The target is replication initiator protein A from Staphylococcus.

Target sequence: MFDDILIPKELMFDDQYRYLSDSAKVLYSLILTQFMEGLYSNHKMSKCDDNGKVYVNVNKQKLFDFLNLDLFLFNKKLKELVHNDLLIIDGQEGNILKTRIFLLGK

Starting antibody Fv, with VH and VL each numbered sequentially: VH: QVQLQQSGAELVRPGTSVKMSCKAAGYDFRNKWMGWIKQRPGHGLEWIGDILPSVGWTNYNEKFKVKATLTADTSSVTAYMQLSSLTSEDSAIYYCTRVGRGNFEYWGQGTLVTVSA VL: DIVMTQSPSSLAMSVGQKVTLSCKSSQSLYDDDSRANHVAWYQQKPGQSPKMLVYFASVRDSGVPDRFIGSGSGTDFTLTISSVQAEDLADYFCQQSYDELYTFGAGTKLELK

Predicted structure:
Amino acid sequence: MFDDILIPKELMFDDQYRYLSDSAKVLYSLILTQFMEGLYSNHKMSKCDDNGKVYVNVNKQKLFDFLNLDLFLFNKKLKELVHNDLLIIDGQEGNILKTRIFLLGK
Amino acid sequence: QVQLQQSGAELVRPGTSVKMSCKAAGYDFRNKWMGWIKQRPGHGLEWIGDILPSVGWTNYNEKFKVKATLTADTSSVTAYMQLSSLTSEDSAIYYCTRVGRGNFEYWGQGTLVTVSA
Amino acid sequence: DIVMTQSPSSLAMSVGQKVTLSCKSSQSLYDDDSRANHVAWYQQKPGQSPKMLVYFASVRDSGVPDRFIGSGSGTDFTLTISSVQAEDLADYFCQQSYDELYTFGAGTKLELK
């Protein structure tokens, strides 16, 4: 388990993220930390799809509750991350409450 | 290369509903927010709401939350908007648009809705 | 709601003249979190759908001619066309994305004399 939140240097210094909000960078880094904790613990938070792409199994409400974020702030920052190709958000067939978040650029 | 092709004009009666479509091509439809914009002649532009097709997550302008219903079908690569309980105030051109960083990057050609008694 | 007020409502110009279009917001659109002013400008030619020209107040979209210059901060924003061309006959709209309720100005109609 990590005691720290991991913020990728790319988000801070790459010009393509110049206007990515600080809150979106923090949100991404919180999701990344959950992803990394899943890799190093017996909690099955991170998983692989059939193509070897790693994802975190999450629904919107659980992620909101876990991160203790305001819902409107959360929605707006997710839009930023998706638009900047940092996340893919996908739903599992037959369960609209079960959402996968794929970290891109990893 | 991004293309948004909207369904044809609609002439409808007050009190009815209409459902229009926006077929996307040239980008990852599943993982980009699709927005909808209303334009009345001489009244400018109004954002109605948007949808993320992969999961069906929506955001609505509260003014339109009862009026409009946004859906998406990833298998046909098509977004839909249904307008209910039509009045003359709903006569407008409606655009689908790919939402970027709070801006509207690519626009469909528009669907004209005319509500006539 | 954040109100976006555009002026003038219409403007007639000759080819080659400099045009400055104004957009004023009812509150500051500068966001410390993103370090940007959340304003976009759109061009709508007669019979066509809108096309984005500028975002984040001053960043020109790909393929937009250099004569289109967005500027301003806080509550006051401008779109300048440094040398108007015949094809610039259009309506121009500003739009804010500072909050979650996106709003547009009423537009400025650019006519050629």
């Amino acid at each position: 388990m990590f005691d720290d939140i991991l913020i990728p240097k790319e988000l801070m210094f790459d010009d393509q993220y110049r206007y990515l909000s600080d809150s979106a960078k923090v949100l991404y880094s919180l999701i990344l930390t959950q992803f990394m904790e899943g890799l190093y613990s017996n909690h099955k938070m991170s998983k692989c799809d059939d193509n070897g792409k790693v994802y975190v199994n999450v629904n919107k409400q659980k992620l909101f509750d876990f991160l203790n974020l305001d819902l409107f702030l959360f929605n707006k920052k997710l839009k930023e991350l998706v638009h900047n190709d940092l996340l893919i958000i996908d739903g599992q067939e037959g369960n609209i409450l079960k959402t996968r978040i794929f970290l891109l650029g990893k | 290369q991004v293309q948004l092709q909207q369904s044809g004009a609609e002439l409808v009666r007050p009190g009815t509903s209409v459902k229009m479509s926006c077929k996307a091509a040239g980008y990852d439809f599943r993982n980009k927010w699709m927005g909808w914009i209303k334009q009345r002649p001489g009244h400018g532009l109004e954002w109605i709401g948007d949808i993320l097709p992969s999961v069906g997550w929506t955001n609505y302008n509260e003014k339109f939350k009862v009026k409009a219903t946004l859906t998406a079908d990833t298998s046909s690569v098509t977004a839909y908007m249904q307008l209910s309980s039509l009045t003359s105030e709903d006569s407008a051109i409606y655009y689908c648009t790919r939402v970027g960083r709070g801006n509207f990057e690519y626009w469909g050609q528009g669907t004209l809705v005319t509500v006539s008694a | 709601d954040i109100v976006m007020t555009q002026s003038p409502s219409s403007l007639a110009m000759s080819v080659g003249q400099k045009v400055t279009l104004s957009c004023k917001s009812s509150q500051s659109l500068y966001d410390d979190d993103s370090r940007a002013n959340h304003v976009a400008w759109y061009q709508q030619k007669p019979g066509q759908s809108p096309k984005m020209l500028v975002y984040f107040a001053s960043v020109r979209d790909s393929g937009v001619p250099d004569r289109f210059i967005g500027s301003g901060s806080g509550t006051d924003f401008t779109l300048t066309i440094s040398s108007v061309q015949a094809e610039d006959l259009a309506d121009y709209f500003c739009q804010q994305s500072y909050d979650e309720l996106y709003t547009f100005g009423a537009g400025t109609k650019l006519e050629l004399k």

All structures and outcomes here are computed predictions, untested by experiment.

VH Arg101 lies against target His83 and hydrogen-bonds to it. Could VH p.Arg101Lys cost the binder some of its grip? No, the predicted grip stays about the same. Lysine only brushes target Gln16, His83 and Asn84, suggesting that arginine's hydrogen bond is dispensable. The starting design stays.

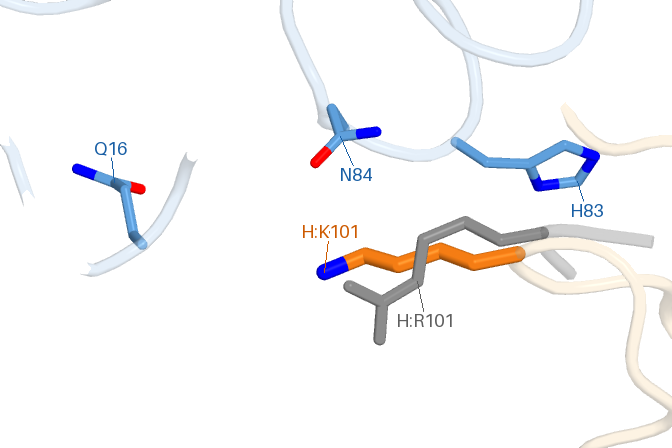
VH p.Arg101Lys, with the old side chain gray, the new one orange, and target Gln16, His83 and Asn84 blue. In every panel, a dashed line is a polar contact in that particular model; the description keeps to bonds found in a majority of the models.

VH Glu105 also hydrogen-bonds to target His83. Is VH p.Glu105Leu favourable or unfavourable? Neither; it looks neutral in the prediction and is not kept. Leucine finds no lasting contact, but VH Lys32 gains a hydrogen bond to the backbone of target Val82, which may compensate.

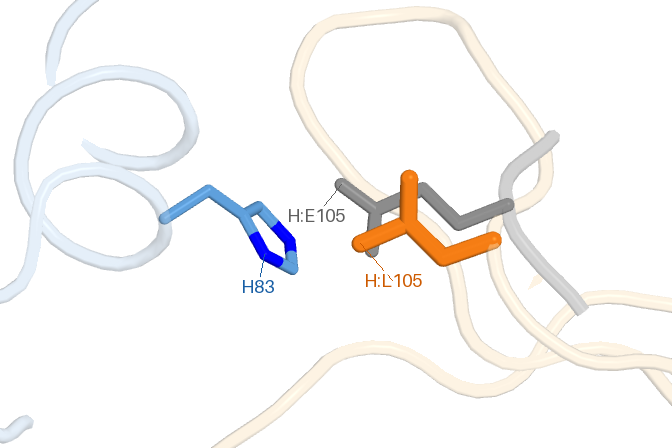
VH p.Glu105Leu beside target His83.

VH Gly100, in CDR-H3, grazes target His83. What happens with VH p.Gly100Asn? Predicted binding decreases, so glycine stays. Asparagine packs against His83 and hydrogen-bonds to it, so its contacts alone do not explain the decline. Perhaps the loop accommodates a side chain this large only at a cost.

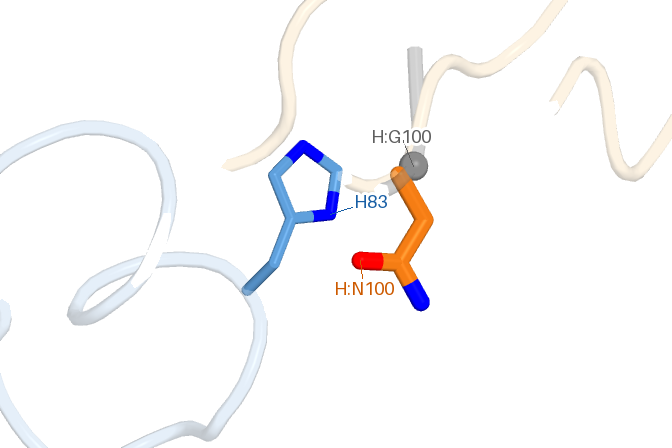
VH p.Gly100Asn beside target His83.

VH Asp50 forms a salt bridge with target Lys79. Would VH p.Asp50Met hurt the grip? Yes, it is predicted to weaken binding and is dropped. Methionine has no steady partner, and although VL Glu100 picks up Lys79, VH Leu52 loses target Ile89. The lysine probably prefers a negative charge at the original position.

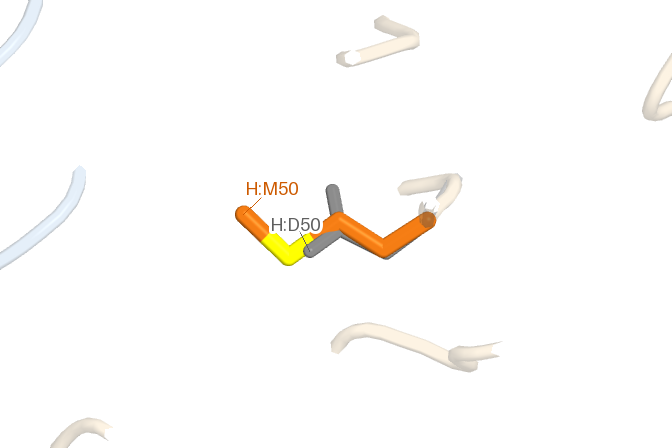
VH p.Asp50Met, with the old binder overlaid on the new pose and no target residue near enough to draw.

VL Ser34, in CDR-L1, rests against target Ser21. Could VL p.Ser34Thr loosen the grip? Yes, the modelled grip loosens, and serine stays. Threonine touches the same residue, so the contacts offer no explanation, though its extra methyl group may fit awkwardly.

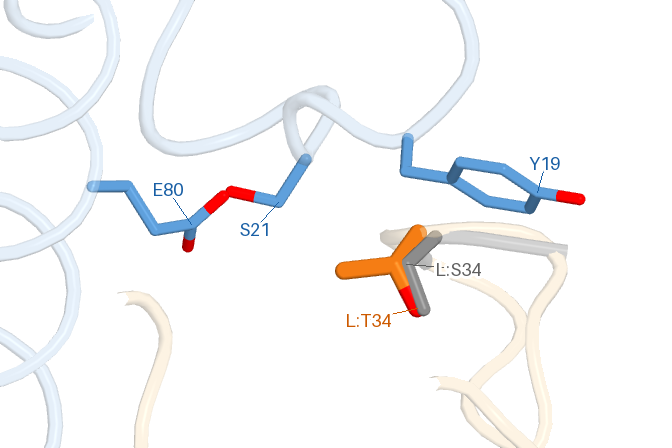
VL p.Ser34Thr with target Tyr19, Ser21 and Glu80.

VH Asn59 skims target Asn75 and Lys79, while VH Gly100 and Glu105 meet target His83. VL Arg35 pairs with target Asp22 and hydrogen-bonds to the backbone of target Arg18 and Leu20. Is VH p.Asn59Ala/p.Gly100Ser/p.Glu105Met with VL p.Arg35Glu favourable or unfavourable? Strongly unfavourable in the prediction, and the set is discarded. No reliable binding pose emerges. Reversing the charge beside target Asp22 is a plausible cause, but the replacements cannot be separated here.

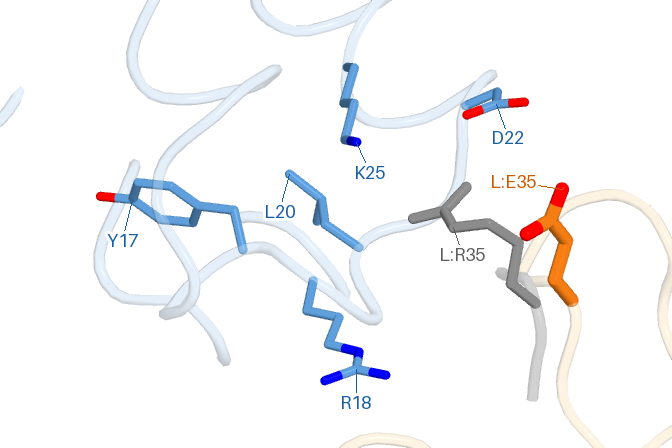
VL p.Arg35Glu with target Tyr17, Arg18, Leu20, Asp22 and Lys25.

VL Asp33 nestles against target Ser21, Asp22 and Ser23, hydrogen-bonding to the latter two, and forms a salt bridge with target Lys77. What does VL p.Asp33Val do? Predicted binding falls sharply, so aspartate stays. The binder can no longer be placed with confidence. Aspartate suits the exposed backbone amides at the start of a helix, and valine's nonpolar side chain presumably cannot fill that role.

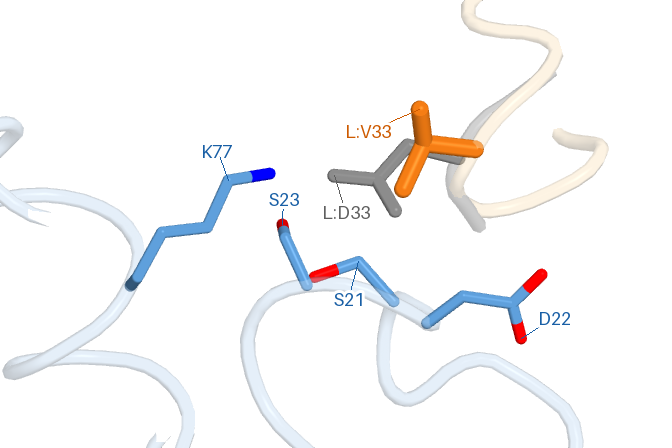
VL p.Asp33Val with target Ser21, Asp22, Ser23 and Lys77.

VH Trp57, in CDR-H2, lies across target Lys60, Leu78, Ile89 and Thr99. Would VH p.Trp57Asp hurt the grip? No, it is predicted to improve it, giving the best design so far. Aspartate merely grazes target Gln92, VH Val55 shifts from target Asp90 to Gly91, and VH Asn31 loses its hydrogen bonds to the target backbone. These contacts do not readily explain the gain.

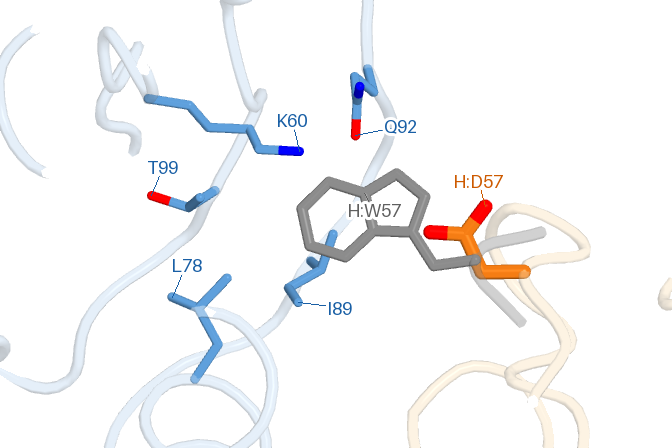
VH p.Trp57Asp with target Lys60, Leu78, Ile89, Gln92 and Thr99.

VH Asn31, in CDR-H1, now just leans on target Ile88. Could VH p.Asn31Asp cost some grip? No, the predicted grip tightens, and the replacement is carried forward. Aspartate keeps that contact and adds a salt bridge to target Arg100. Gaining a complementary charge with almost no change in shape is the likely benefit.

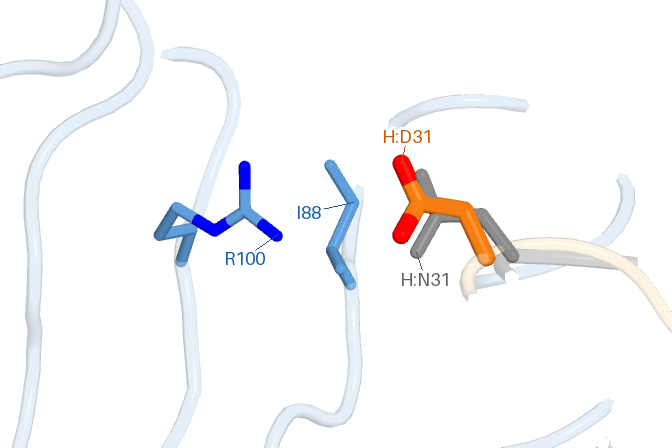
VH p.Asn31Asp with target Ile88 and Arg100.

Is VH p.Asp31Glu, which lengthens this partner of target Ile88 and Arg100, favourable or unfavourable? Neither; computed binding is about level, and aspartate stays. Glutamate preserves both contacts, although neighbouring VH Arg30 loses its salt bridge to target Asp90. Charge seems to matter more than length here.

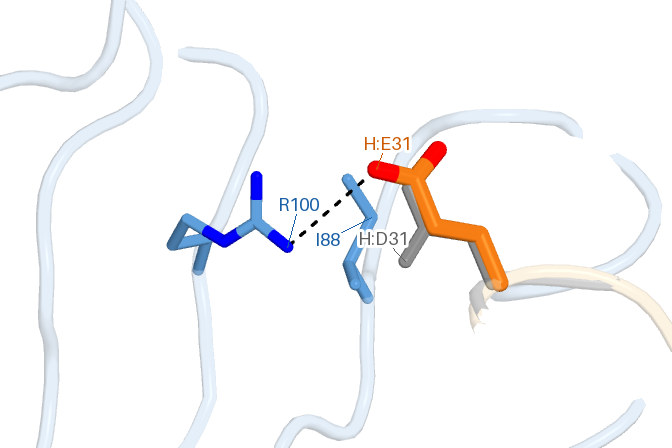
VH p.Asp31Glu with target Ile88 and Arg100.

VH Gly100 still sits at the edge of target His83. What happens with VH p.Gly100Leu? Predicted binding drops steeply, and the replacement is rejected. There is no dependable pose to inspect, but the result fits the idea that this part of the loop has little room for bulk.

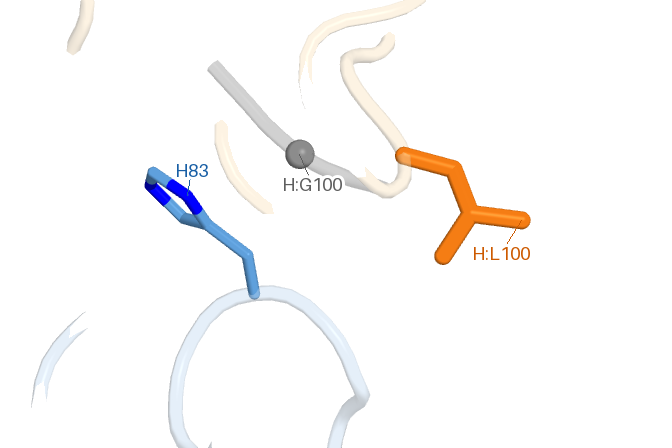
VH p.Gly100Leu beside target His83.

Would VH p.Gly100Ser, at that same light contact with target His83, hurt the grip? No, binding is expected to hold steady, and glycine is retained. Serine makes no persistent contact with the target. It is probably small enough to fit where asparagine and leucine struggle.

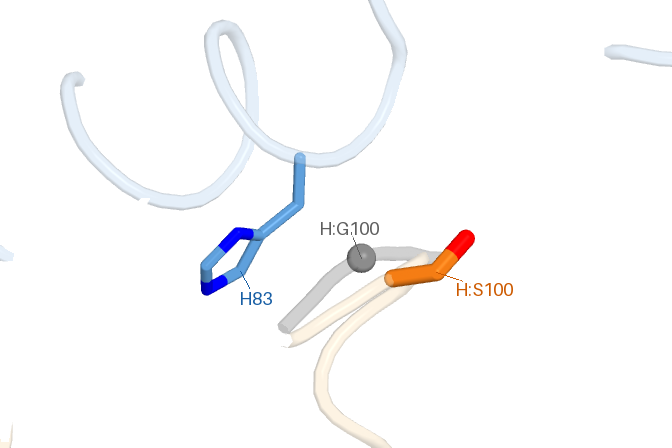
VH p.Gly100Ser beside target His83.

VH Arg30 holds target Asp90 through a salt bridge and a hydrogen bond to its backbone. VL Ser34 and Phe56 rest on target Ser21 and Tyr19 respectively, and VL Tyr102 brushes target Lys79. Could VH p.Arg30Lys with VL p.Ser34Gly/p.Phe56Asn/p.Tyr102Phe loosen the grip? Yes, the modelled grip loosens greatly, and none is kept. Lysine retains the salt bridge without the hydrogen bond, glycine makes only glancing contacts, asparagine still meets Tyr19, and phenylalanine has no steady partner. Several small losses may add up.

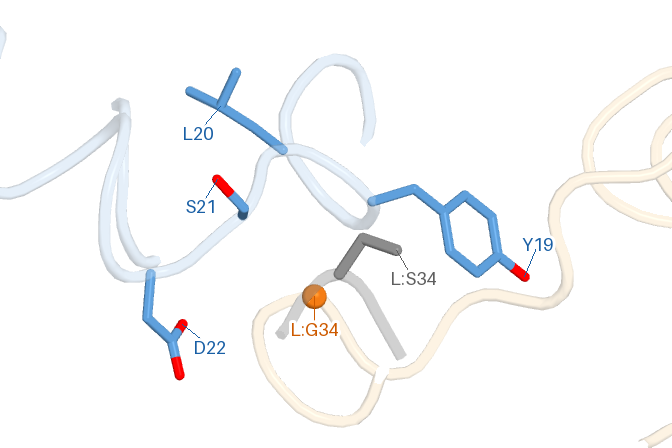
VL p.Ser34Gly with target Tyr19, Leu20, Ser21 and Asp22.

VH Val55 touches target Gly91, VH Asp57 has no steady partner, VH Val99 rests on target His83, and VL Tyr98 grazes target Lys76. Is VH p.Val55Thr/p.Asp57Trp/p.Val99Glu with VL p.Tyr98Asn favourable or unfavourable? Favourable in the prediction, and this becomes the best design so far.

Threonine and asparagine keep their predecessors' contacts. The restored tryptophan covers target Leu78, Ile89, Gln92 and Leu97 and hydrogen-bonds to Gln92. VH Glu99 forms a salt bridge with target Lys79, which also gains a hydrogen bond from VL Tyr102. Either cluster could explain the gain. Since removing tryptophan helped earlier, its value may depend on its surroundings.

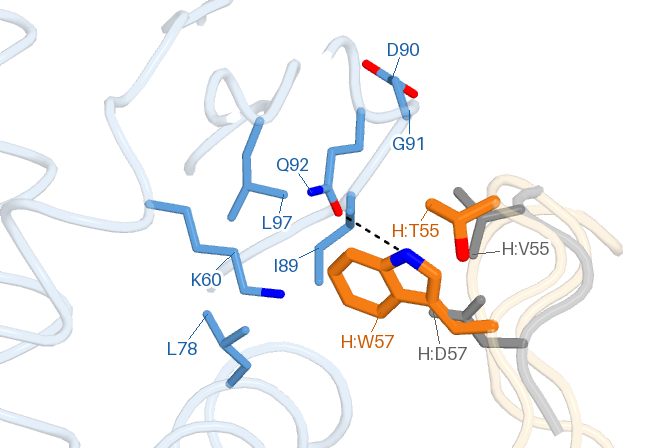
VH p.Val55Thr/p.Asp57Trp with target Lys60, Leu78, Ile89, Asp90, Gly91, Gln92 and Leu97.

VL Asp33 holds target Ser21 to Ser23 and Lys77. VL Val59 and Ser97 skim target Tyr19 and Lys76 respectively, and VL Glu100 lies against target Phe72. What follows from VL p.Asp33Gly/p.Val59Glu/p.Ser97Tyr/p.Glu100Thr? Predicted binding decreases sharply, and the set is dropped. The new glutamate hydrogen-bonds to Tyr19, tyrosine's backbone bonds to Lys76, and threonine touches target Phe72 and Leu73. Glycine, however, keeps only the backbone bond to target Asp22. Losing aspartate's network may outweigh the additions, in line with the earlier valine result.

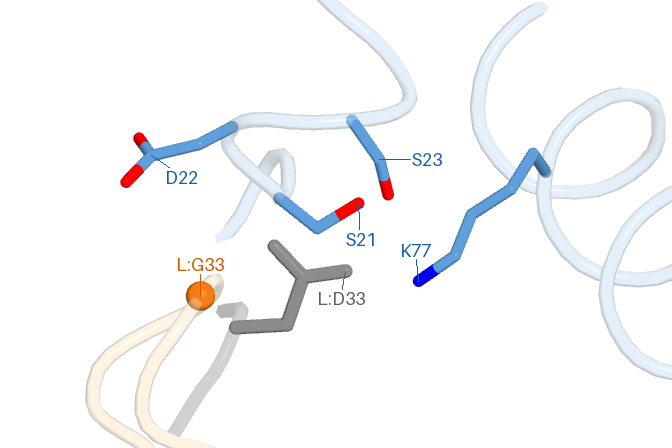
VL p.Asp33Gly with target Ser21, Asp22, Ser23 and Lys77.

VL Ser97, in CDR-L3, only just reaches target Lys76. Would VL p.Ser97Lys hurt the grip? No, predicted binding holds steady, and serine stays. Lysine brushes target His83 instead, while VH Trp57 loses its contact with target Leu78 and its hydrogen bond to target Gln92. VL position 97 seems to contribute little directly.

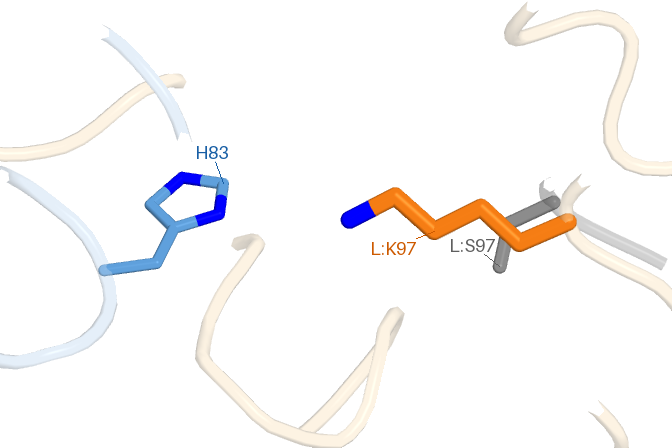
VL p.Ser97Lys beside target His83.

VH Arg30, VH Glu99 and VL Asp33 form salt bridges with target Asp90, Lys79 and Lys77 respectively, and VL Tyr102 hydrogen-bonds to Lys79. Could VH p.Arg30Ser/p.Glu99Ile with VL p.Asp33Asn/p.Tyr102Asn cost some grip? Yes, the computed grip is far weaker, so none is kept. VH Ser30 and VL Asn102 find no lasting partners, and VH Ile99 settles against target His83. VL Asn33 preserves the hydrogen bonds but loses Lys77. The missing salt bridges are a likely cause, though their individual shares are unknown.

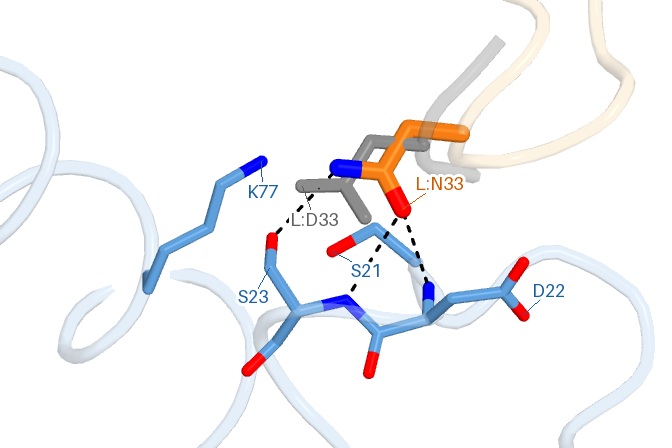
VL p.Asp33Asn with target Ser21, Asp22, Ser23 and Lys77.

VL Ser34 still sits against target Ser21. Is VL p.Ser34Asp favourable or unfavourable? It is predicted to be strongly unfavourable, and serine stays. Aspartate keeps the contact but brings a negative charge close to target Glu80, so repulsion probably contributes.

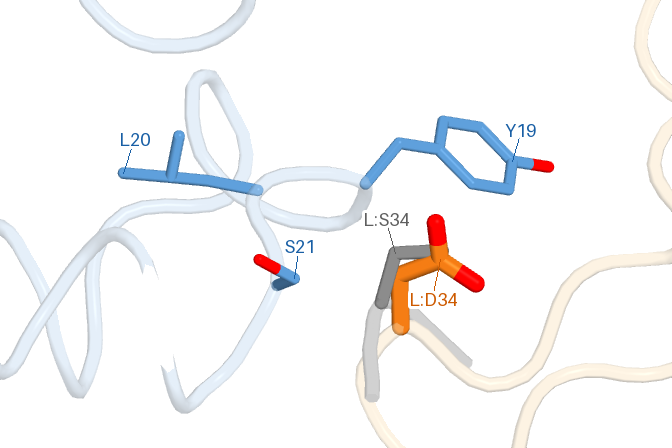
VL p.Ser34Asp with target Tyr19, Leu20 and Ser21.

The best design overall carries VH p.Asn31Asp/p.Val55Thr/p.Val99Glu and VL p.Tyr98Asn, with tryptophan back at VH position 57. It is predicted to bind far better than the start, and its interface is modelled with confidence.

Final sequence: VH: QVQLQQSGAELVRPGTSVKMSCKAAGYDFRDKWMGWIKQRPGHGLEWIGDILPSTGWTNYNEKFKVKATLTADTSSVTAYMQLSSLTSEDSAIYYCTREGRGNFEYWGQGTLVTVSA VL: DIVMTQSPSSLAMSVGQKVTLSCKSSQSLYDDDSRANHVAWYQQKPGQSPKMLVYFASVRDSGVPDRFIGSGSGTDFTLTISSVQAEDLADYFCQQSNDELYTFGAGTKLELK

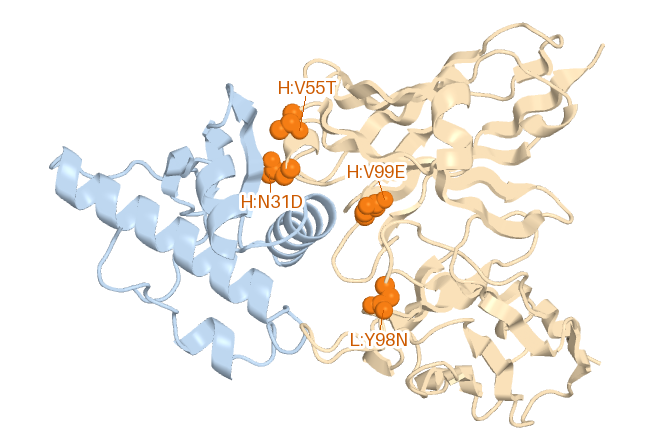
The final complex, with the target pale blue, the binder pale orange, and side chains that differ from the start as orange spheres.

Against this target, the predictions favour well-placed complementary charges. In VL, that means Asp33 facing the helix start at target Asp22 and Ser23 and reaching target Lys77. Beside it they favour a small, neutral Ser34 and probably a positive Arg35 for target Asp22.

In VH, they favour aspartate or glutamate at position 31 for target Arg100, and Asp50 for target Lys79. The best design also surrounds that lysine with VH Glu99 and VL Tyr102, pairs VH Arg30 with target Asp90, and lays VH Trp57 over the hydrophobic patch around target Ile89. Support for these comes only from combined replacements, and aspartate beats tryptophan at position 57 in the starting background.

The changes to avoid, by these predictions, are removing the acid from VL position 33 or VH position 50, putting threonine or aspartate at VL position 34, and going bulkier than serine at VH position 100.